# A helical minibinder against a Cellvibrionales adhesin-like protein

A lone arginine, carried on a strand, stood out among the aromatic and aliphatic loop residues of the site examined here. The target was a surface-adhesin protein E-like domain-containing protein from Cellvibrionales, and its partner was a minibinder of 72 residues. All structures and binding outcomes described below were computed rather than measured.

Target sequence: MKTLTKIFMLVIVLMFTSSSFSAWTKVKKIDDGTVYYVDFKSIKKQGGYSYFWALSDSPKACIHGHLSGKIYKKVDCMLMRYQDLRFINYKQPMGLGPEDRESYYSPKNHDWKYPKPNSSSEATLKAACGE

Starting binder sequence: METIEEYVKKMEKIIKEIKKSDDFEEFIERRRKLGNQLDKLKKLNPNDPKVKKYEKRMKKIFKELYEKFRNQ

Backbone model:
């Protein structure tokens, strides 16, 4: 086997080792028992923004029977502001099981949200931006 | 049609006013307005040196004022 072939195979393996699994890190628990998480391994930086998955996990189901939800966030860590790009709801905790409902809000206007003090959004952005 | 210098003038005015904010709602509204002007400057020329200059300056101002109001 040629040395170039071995190098090519190594590069391919390295490219695949950086993807595919979630590791939820707790960033905030609020008064109703809901816990918020960030998947730090999902963070991708592009165009001066950070993109990542966050998770909410609740002890009691909402009116639609959902116990958890994943949110794909676009974050401006320089100005501490965000946009929520996708929502996925689950009837099981921790984003487990099949997707029950995908509440897709593609904000065409992309209005920025600024976290309120002491909110889950503040904690999420601080954690993801390394503050 | 607005120029880079006109956006900079608007941003400087808002920076002056945001430092005088009396409550969190004034701060947040002025923060939103300032962010909007920066976004317009980025659309004109995202690589203009003033984009990075104002991002760094706004980051410092927002952090200082945000911490001031978070404890009220």
């Amino acid at each position: 086997m040629k040395t170039l072939t071995k190098i090519f195979m190594l590069v391919i393996v390295l490219m695949f080792t950086s993807s595919s699994f979630s590791a939820w890190t707790k960033v905030k628990k609020i008064d109703d028992g809901t816990v918020y998480y960030v998947d730090f391994k999902s963070i991708k930086k592009q165009g001066g923004y950070s993109y990542f998955w966050a998770l909410s996990d609740s002890p009691k189901a909402c009116i639609h029977g959902h116990l958890s939800g994943k949110i794909y966030k676009k974050v401006d860590c320089m100005l501490m502001r965000y946009q929520d790009l996708r929502f996925i709801n689950y009837k099981q905790p921790m984003g487990l099981g099949p997707e029950d409902r995908e509440s897709y809000y593609s904000p065409k206007n992309h209005d920025w949200k600024y976290p309120k003090p002491n909110s889950s959004s503040e904690a999420t952005l601080k954690a993801a931006c390394g503050e | 049609m607005e120029t880079i210098e006109e956006y900079v003038k608007k941003m400087e005015k808002i920076i002056k006013e945001i430092k005088k904010s009396d409550d969190f709602e004034e701060f947040i509204e002025r923060r939103r307005k300032l962010g909007n002007q920066l976004d317009k400057l980025k659309k004109l020329n995202p690589n203009d040196p003033k984009v990075k200059k104002y991002e760094k300056r706004m980051k410092k101002i927002f952090k200082e004022l945000y911490e001031k109001f978070r404890n009220q």

The binder initially faced the target with two helices. From helix 2, Phe24 rested on target Pro117, Arg31 lay against target Tyr114 and hydrogen-bonded to the backbone of target Leu79, and Asp39 and Lys42 engaged target Arg81 and Tyr49, respectively. From helix 3, Glu55, Met58, Lys59 and Phe62 covered target Met78 and Leu79, while Tyr66 and Arg70 met the region around target Pro117 and Glu122.

Each mutant carried one swap and was compared with the parent sequence, meaning the best design up to that point. Only swaps that improved the prediction were carried forward.

## Helix 3 and the target loops

The mutant carrying Tyr66Leu was predicted to outperform the starting sequence. On helix 3, the tyrosine had lain against target Pro117 and Glu122, with hydrogen bonds to Glu122 and the backbone of target Lys116. Leucine kept only the proline contact, and binder Arg31 also lost its backbone hydrogen bond. The contacts did not explain the gain, although a nonpolar side chain may have covered the proline at a lower desolvation cost. Leu66 entered the parent sequence.

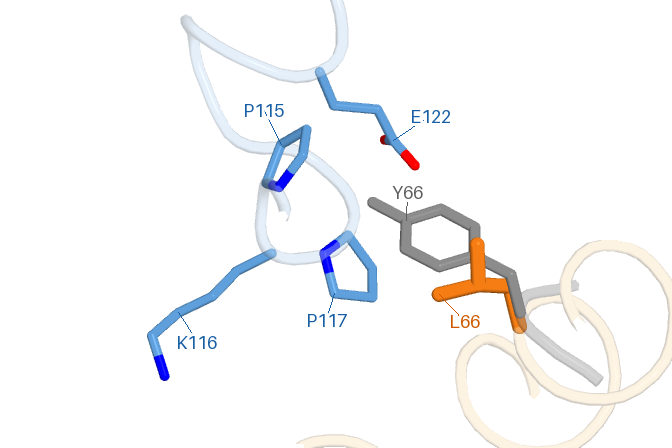
Tyr66Leu beside target Pro115, Lys116, Pro117 and Glu122, with the old side chain in gray, the new in orange and target residues in blue. Dashes in these pictures mark polar contacts in a single prediction; the text counts only contacts that most of the models share.

Following Glu55Gln, the binder was expected to hold the target about as tightly as the parent sequence did. Both side chains only grazed target Met78 and Leu79 from helix 3, suggesting that the negative charge was dispensable in this background.

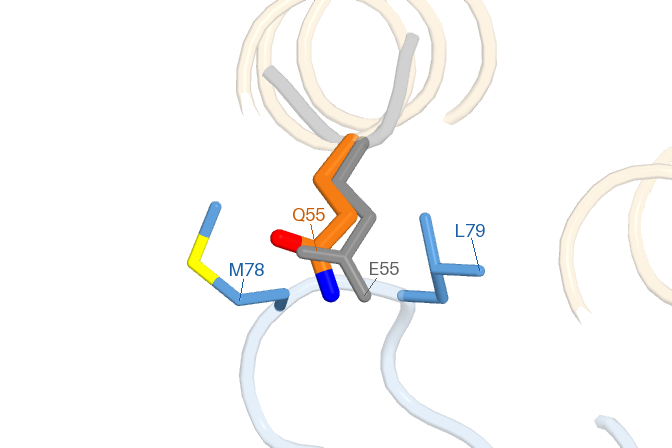
Glu55Gln with target Met78 and Leu79.

## Along helix 2

Ile28Gln was predicted to bind far more tightly than the parent sequence. Isoleucine had made no lasting contact from this helix 2 position, whereas glutamine hydrogen-bonded to the backbone of target Tyr114. A loop can leave main-chain polar groups available, and the amide probably supplied a partner that a hydrocarbon could not. Gln28 joined Leu66 in the parent sequence.

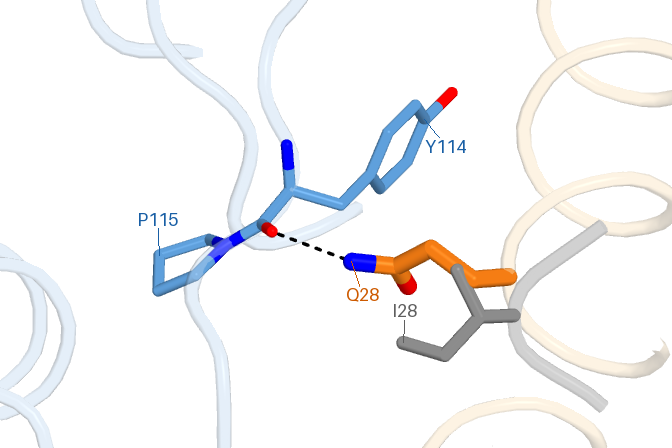
Ile28Gln with target Tyr114 and Pro115.

With Leu44Ile, computed binding came out about equal to that of the parent sequence. Neither isomer engaged the target steadily from this part of helix 2, so moving the branch point presumably left the interface undisturbed.

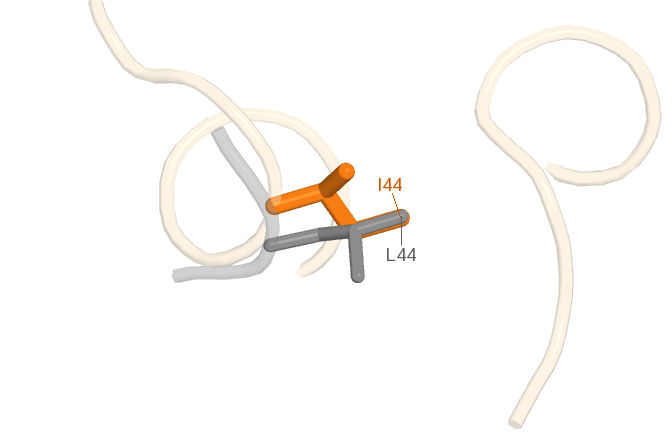
Leu44Ile, with no target residue near enough to draw.

Relative to the parent sequence, Arg32Ala bound about equally well in the model. The helix 2 arginine had only brushed target Tyr114, and alanine did the same. Neither the long chain nor its positive charge appeared to contribute much.

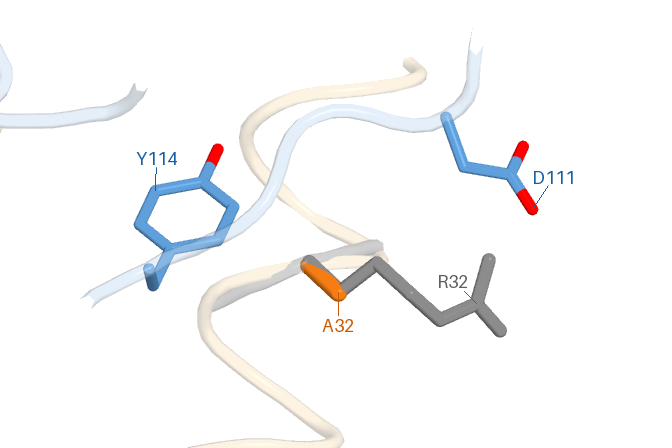
Arg32Ala with target Asp111 and Tyr114.

Lys42Arg was neutral for predicted binding. On helix 2, arginine traded the lysine's hydrogen bond to target Tyr49 for a salt bridge to target Asp76, while remaining near the like charge of target Arg81. Elsewhere, binder Leu38 settled against target Leu79 and binder Lys59 formed a salt bridge with target Glu131, but binder Asp39 lost a hydrogen bond to target Trp112. These gains and losses may have cancelled.

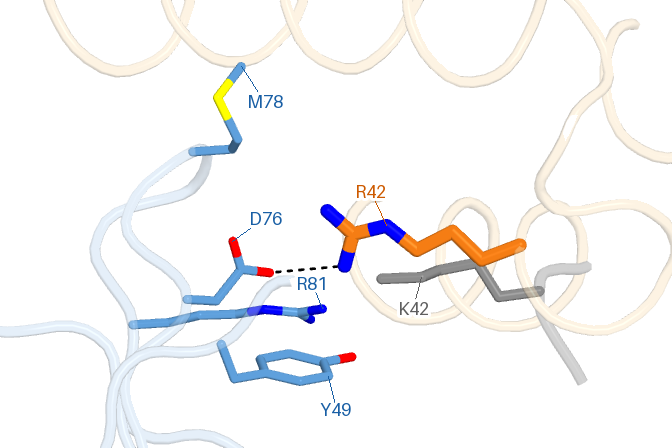
Lys42Arg among target Tyr49, Asp76, Met78 and Arg81.

The mutant carrying Gln28Val fell far short of the parent sequence in predicted binding. The hydrogen bond to the backbone of target Tyr114 disappeared, and no stable contact replaced it. Valine, like the original isoleucine, is nonpolar and branched close to the main chain, which supported the inference that glutamine's reach and polar tip mattered.

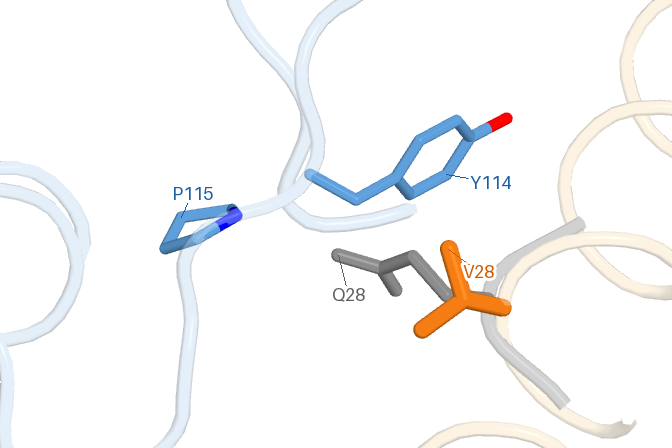
Gln28Val with target Tyr114 and Pro115.

Following Arg32Glu, modelled affinity stayed near that of the parent sequence. Glutamate lay more fully against target Tyr114 than arginine had, yet neither this closer approach nor the reversal of charge made an evident difference.

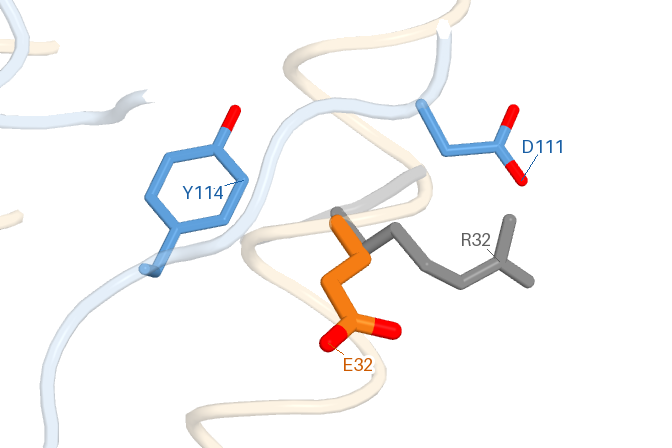
Arg32Glu with target Asp111 and Tyr114.

## Across the two-helix face

Leu65Gly was predicted to be essentially indistinguishable from the parent sequence. Neither residue held a contact with the target, although binder Arg32 now rested on target Tyr114. Glycine generally destabilizes helices, but any such cost to helix 3 was not apparent in this comparison.

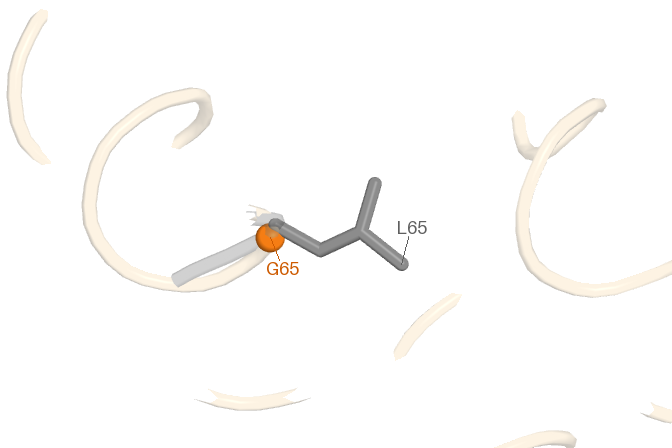
Leu65Gly, with no target residue within drawing distance.

With Arg32Trp, predicted binding came out level with the parent sequence. The indole leaned on target Tyr114, which arginine had scarcely reached. Since small, acidic and aromatic replacements all fared alike, position 32 seemed to lie at a permissive edge of the interface.

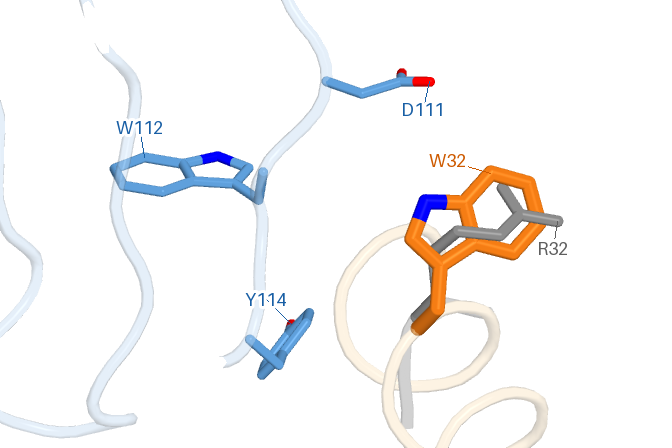
Arg32Trp with target Asp111, Trp112 and Tyr114.

Compared with the parent sequence, Met58Phe was computed to bind about equally well. Phenylalanine took over the methionine's contact with target Leu79 from helix 3, suggesting that either hydrophobic shape could cover that leucine. Binder Arg32 gained contact with target Tyr114, while binder Lys42 lost its hydrogen bond to target Tyr49.

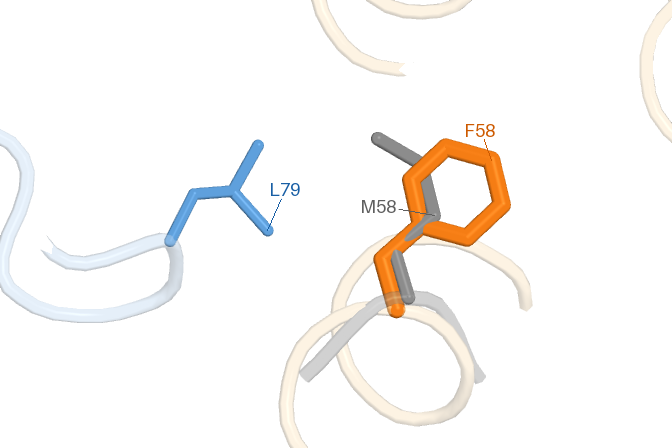
Met58Phe with target Leu79.

Asp39Ala severely hindered predicted binding. From helix 2, the aspartate had formed a salt bridge with target Arg81 and a hydrogen bond with target Trp112, neither of which a methyl group can provide. The mutant could not be placed reliably on the target, so its contacts remained unknown. The carboxylate had probably anchored the helix by satisfying a cation and a hydrogen-bond donor together.

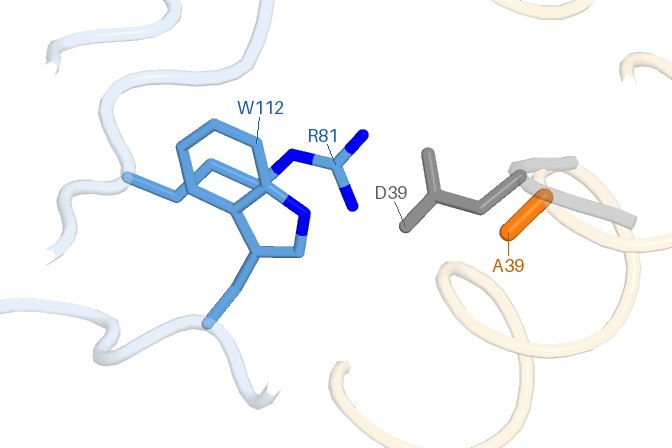
Asp39Ala with target Arg81 and Trp112.

The mutant carrying Glu25Asp matched the parent sequence in modelled binding. The swap shortened an acidic side chain on helix 2 while preserving its charge, and neither version had a persistent partner on the target.

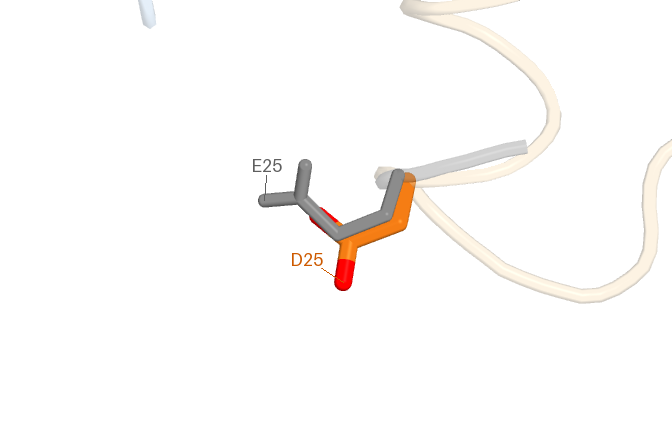
Glu25Asp, with no target residue close enough to appear.

Following Lys43Ala, the binder was expected to bind about as tightly as the parent sequence. Although next to Lys42 on helix 2, this lysine had no sustained contact with the target, nor did alanine, so there was apparently little to lose.

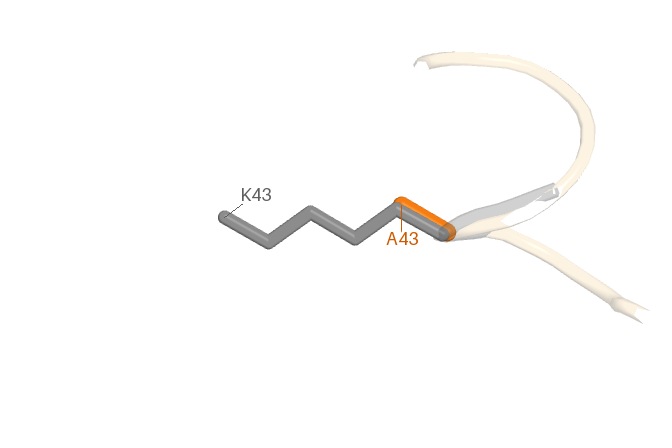
Lys43Ala, with no target residue in drawing range.

## Around target Met78, Leu79 and Tyr114

Glu55Asp was predicted to bind far more loosely than the parent sequence. In the current parent, the glutamate lay against target Met78. Aspartate retained that contact, while binder Lys42 lost its hydrogen bond to target Tyr49. The same bond had vanished without penalty in Met58Phe, so its loss was an insufficient explanation. The shorter side chain may have fitted less well beside the methionine.

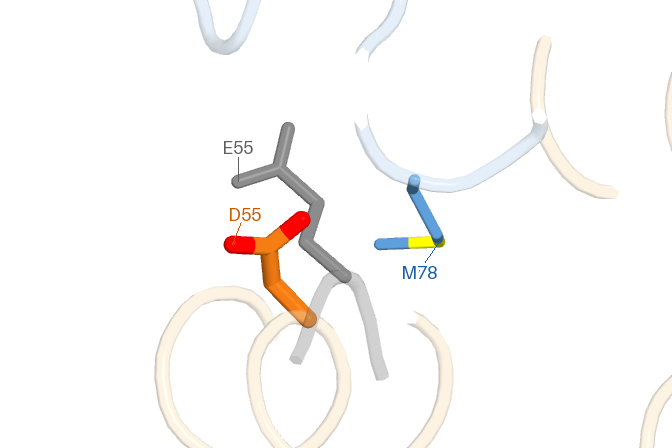
Glu55Asp with target Met78, the old binder superimposed on the new pose.

With Gln28Leu, computed binding came out weaker than for the parent sequence. Leucine rested against target Tyr114 but could not reproduce the hydrogen bond to its backbone. The penalty was smaller than with valine, perhaps because nonpolar contact offered partial compensation.

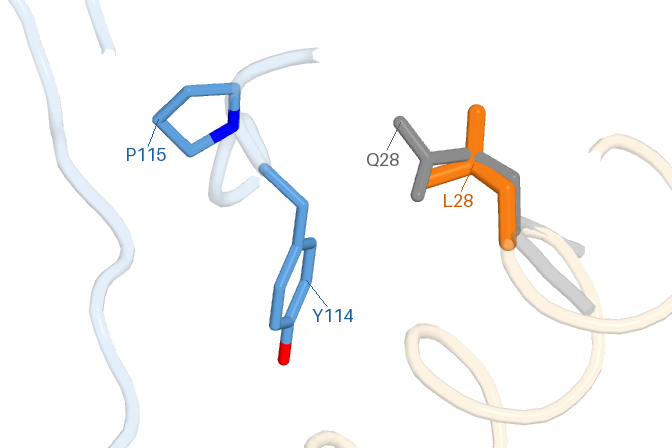
Gln28Leu with target Tyr114 and Pro115.

Set against the parent sequence, Lys59Met bound about equally well in the prediction. Both residues lay on target Met78 from helix 3, which suggested that lysine had contributed through its hydrocarbon stem more than its charged tip.

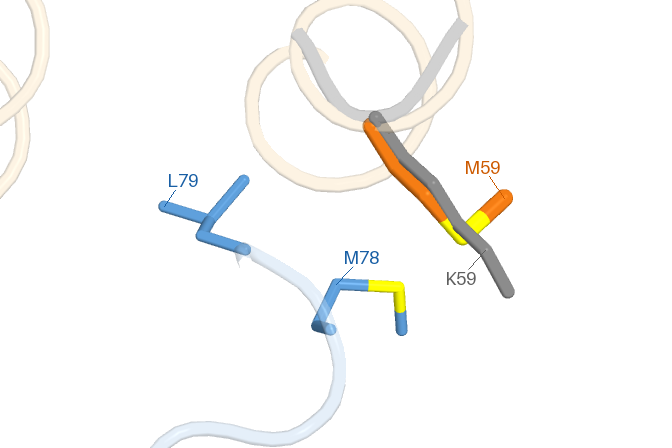
Lys59Met with target Met78 and Leu79.

Glu55Ile greatly impaired modelled binding. Isoleucine touched target Met78 as glutamate had, so the contacts did not account for the decline. Glutamine had been tolerated in an earlier parent, whereas aspartate and isoleucine were both costly here, pointing tentatively to a need for a longer side chain with a polar end.

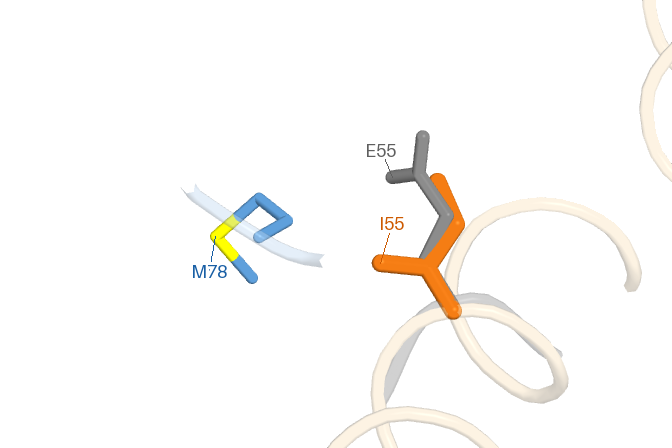
Glu55Ile with target Met78.

Leu38Phe was predicted to differ little from the parent sequence. The ring reached from helix 2 onto target Leu79, which the binder's leucine had only skimmed. Binder Lys42 was no longer close to target Arg81, but binder Glu55 now approached target Asp76. One like-charge pairing thus replaced another, and the added packing brought no evident net benefit.

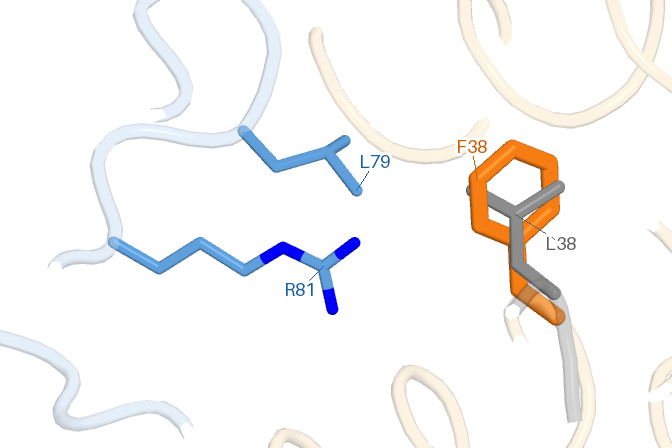
Leu38Phe with target Leu79 and Arg81.

## The interface as a whole

The best design carried Tyr66Leu and Ile28Gln. It was predicted to bind far better than the starting sequence, and its interface was modelled with confidence.

Final binder sequence: METIEEYVKKMEKIIKEIKKSDDFEEFQERRRKLGNQLDKLKKLNPNDPKVKKYEKRMKKIFKELLEKFRNQ

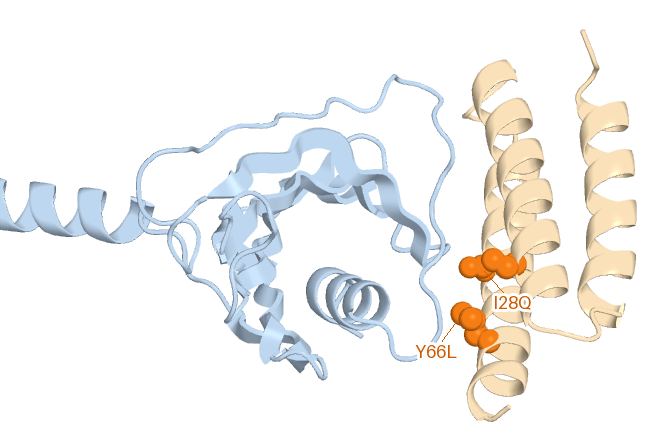
The final complex, with the target in pale blue, the binder in pale orange and the side chains changed by Ile28Gln and Tyr66Leu as orange spheres.

The predictions favored a binder with polar anchors on helix 2: glutamine at position 28 for the backbone of target Tyr114, and aspartate at 39 for target Arg81 and Trp112. On helix 3, they favored leucine over tyrosine at 66 against target Pro117, and a long polar side chain at 55 beside target Met78. Either methionine or phenylalanine served at binder position 58, and either lysine or methionine at 59. Binder Phe24, Arg31, Phe62 and Arg70 also lined the interface, but were never varied, so their importance remained untested.

The swaps to avoid, according to the models, were those that put aliphatic residues at binder position 28, removed the carboxylate at 39, or placed a shorter or beta-branched side chain at 55. Aromatic bulk at 32, 38 or 58 offered no predicted advantage, nor did arginine at 42 or the changes away from the target at 25, 43, 44 and 65. Overall, the predictions favored well-placed polar partners beside modest hydrophobic packing over simply enlarging the contact surface.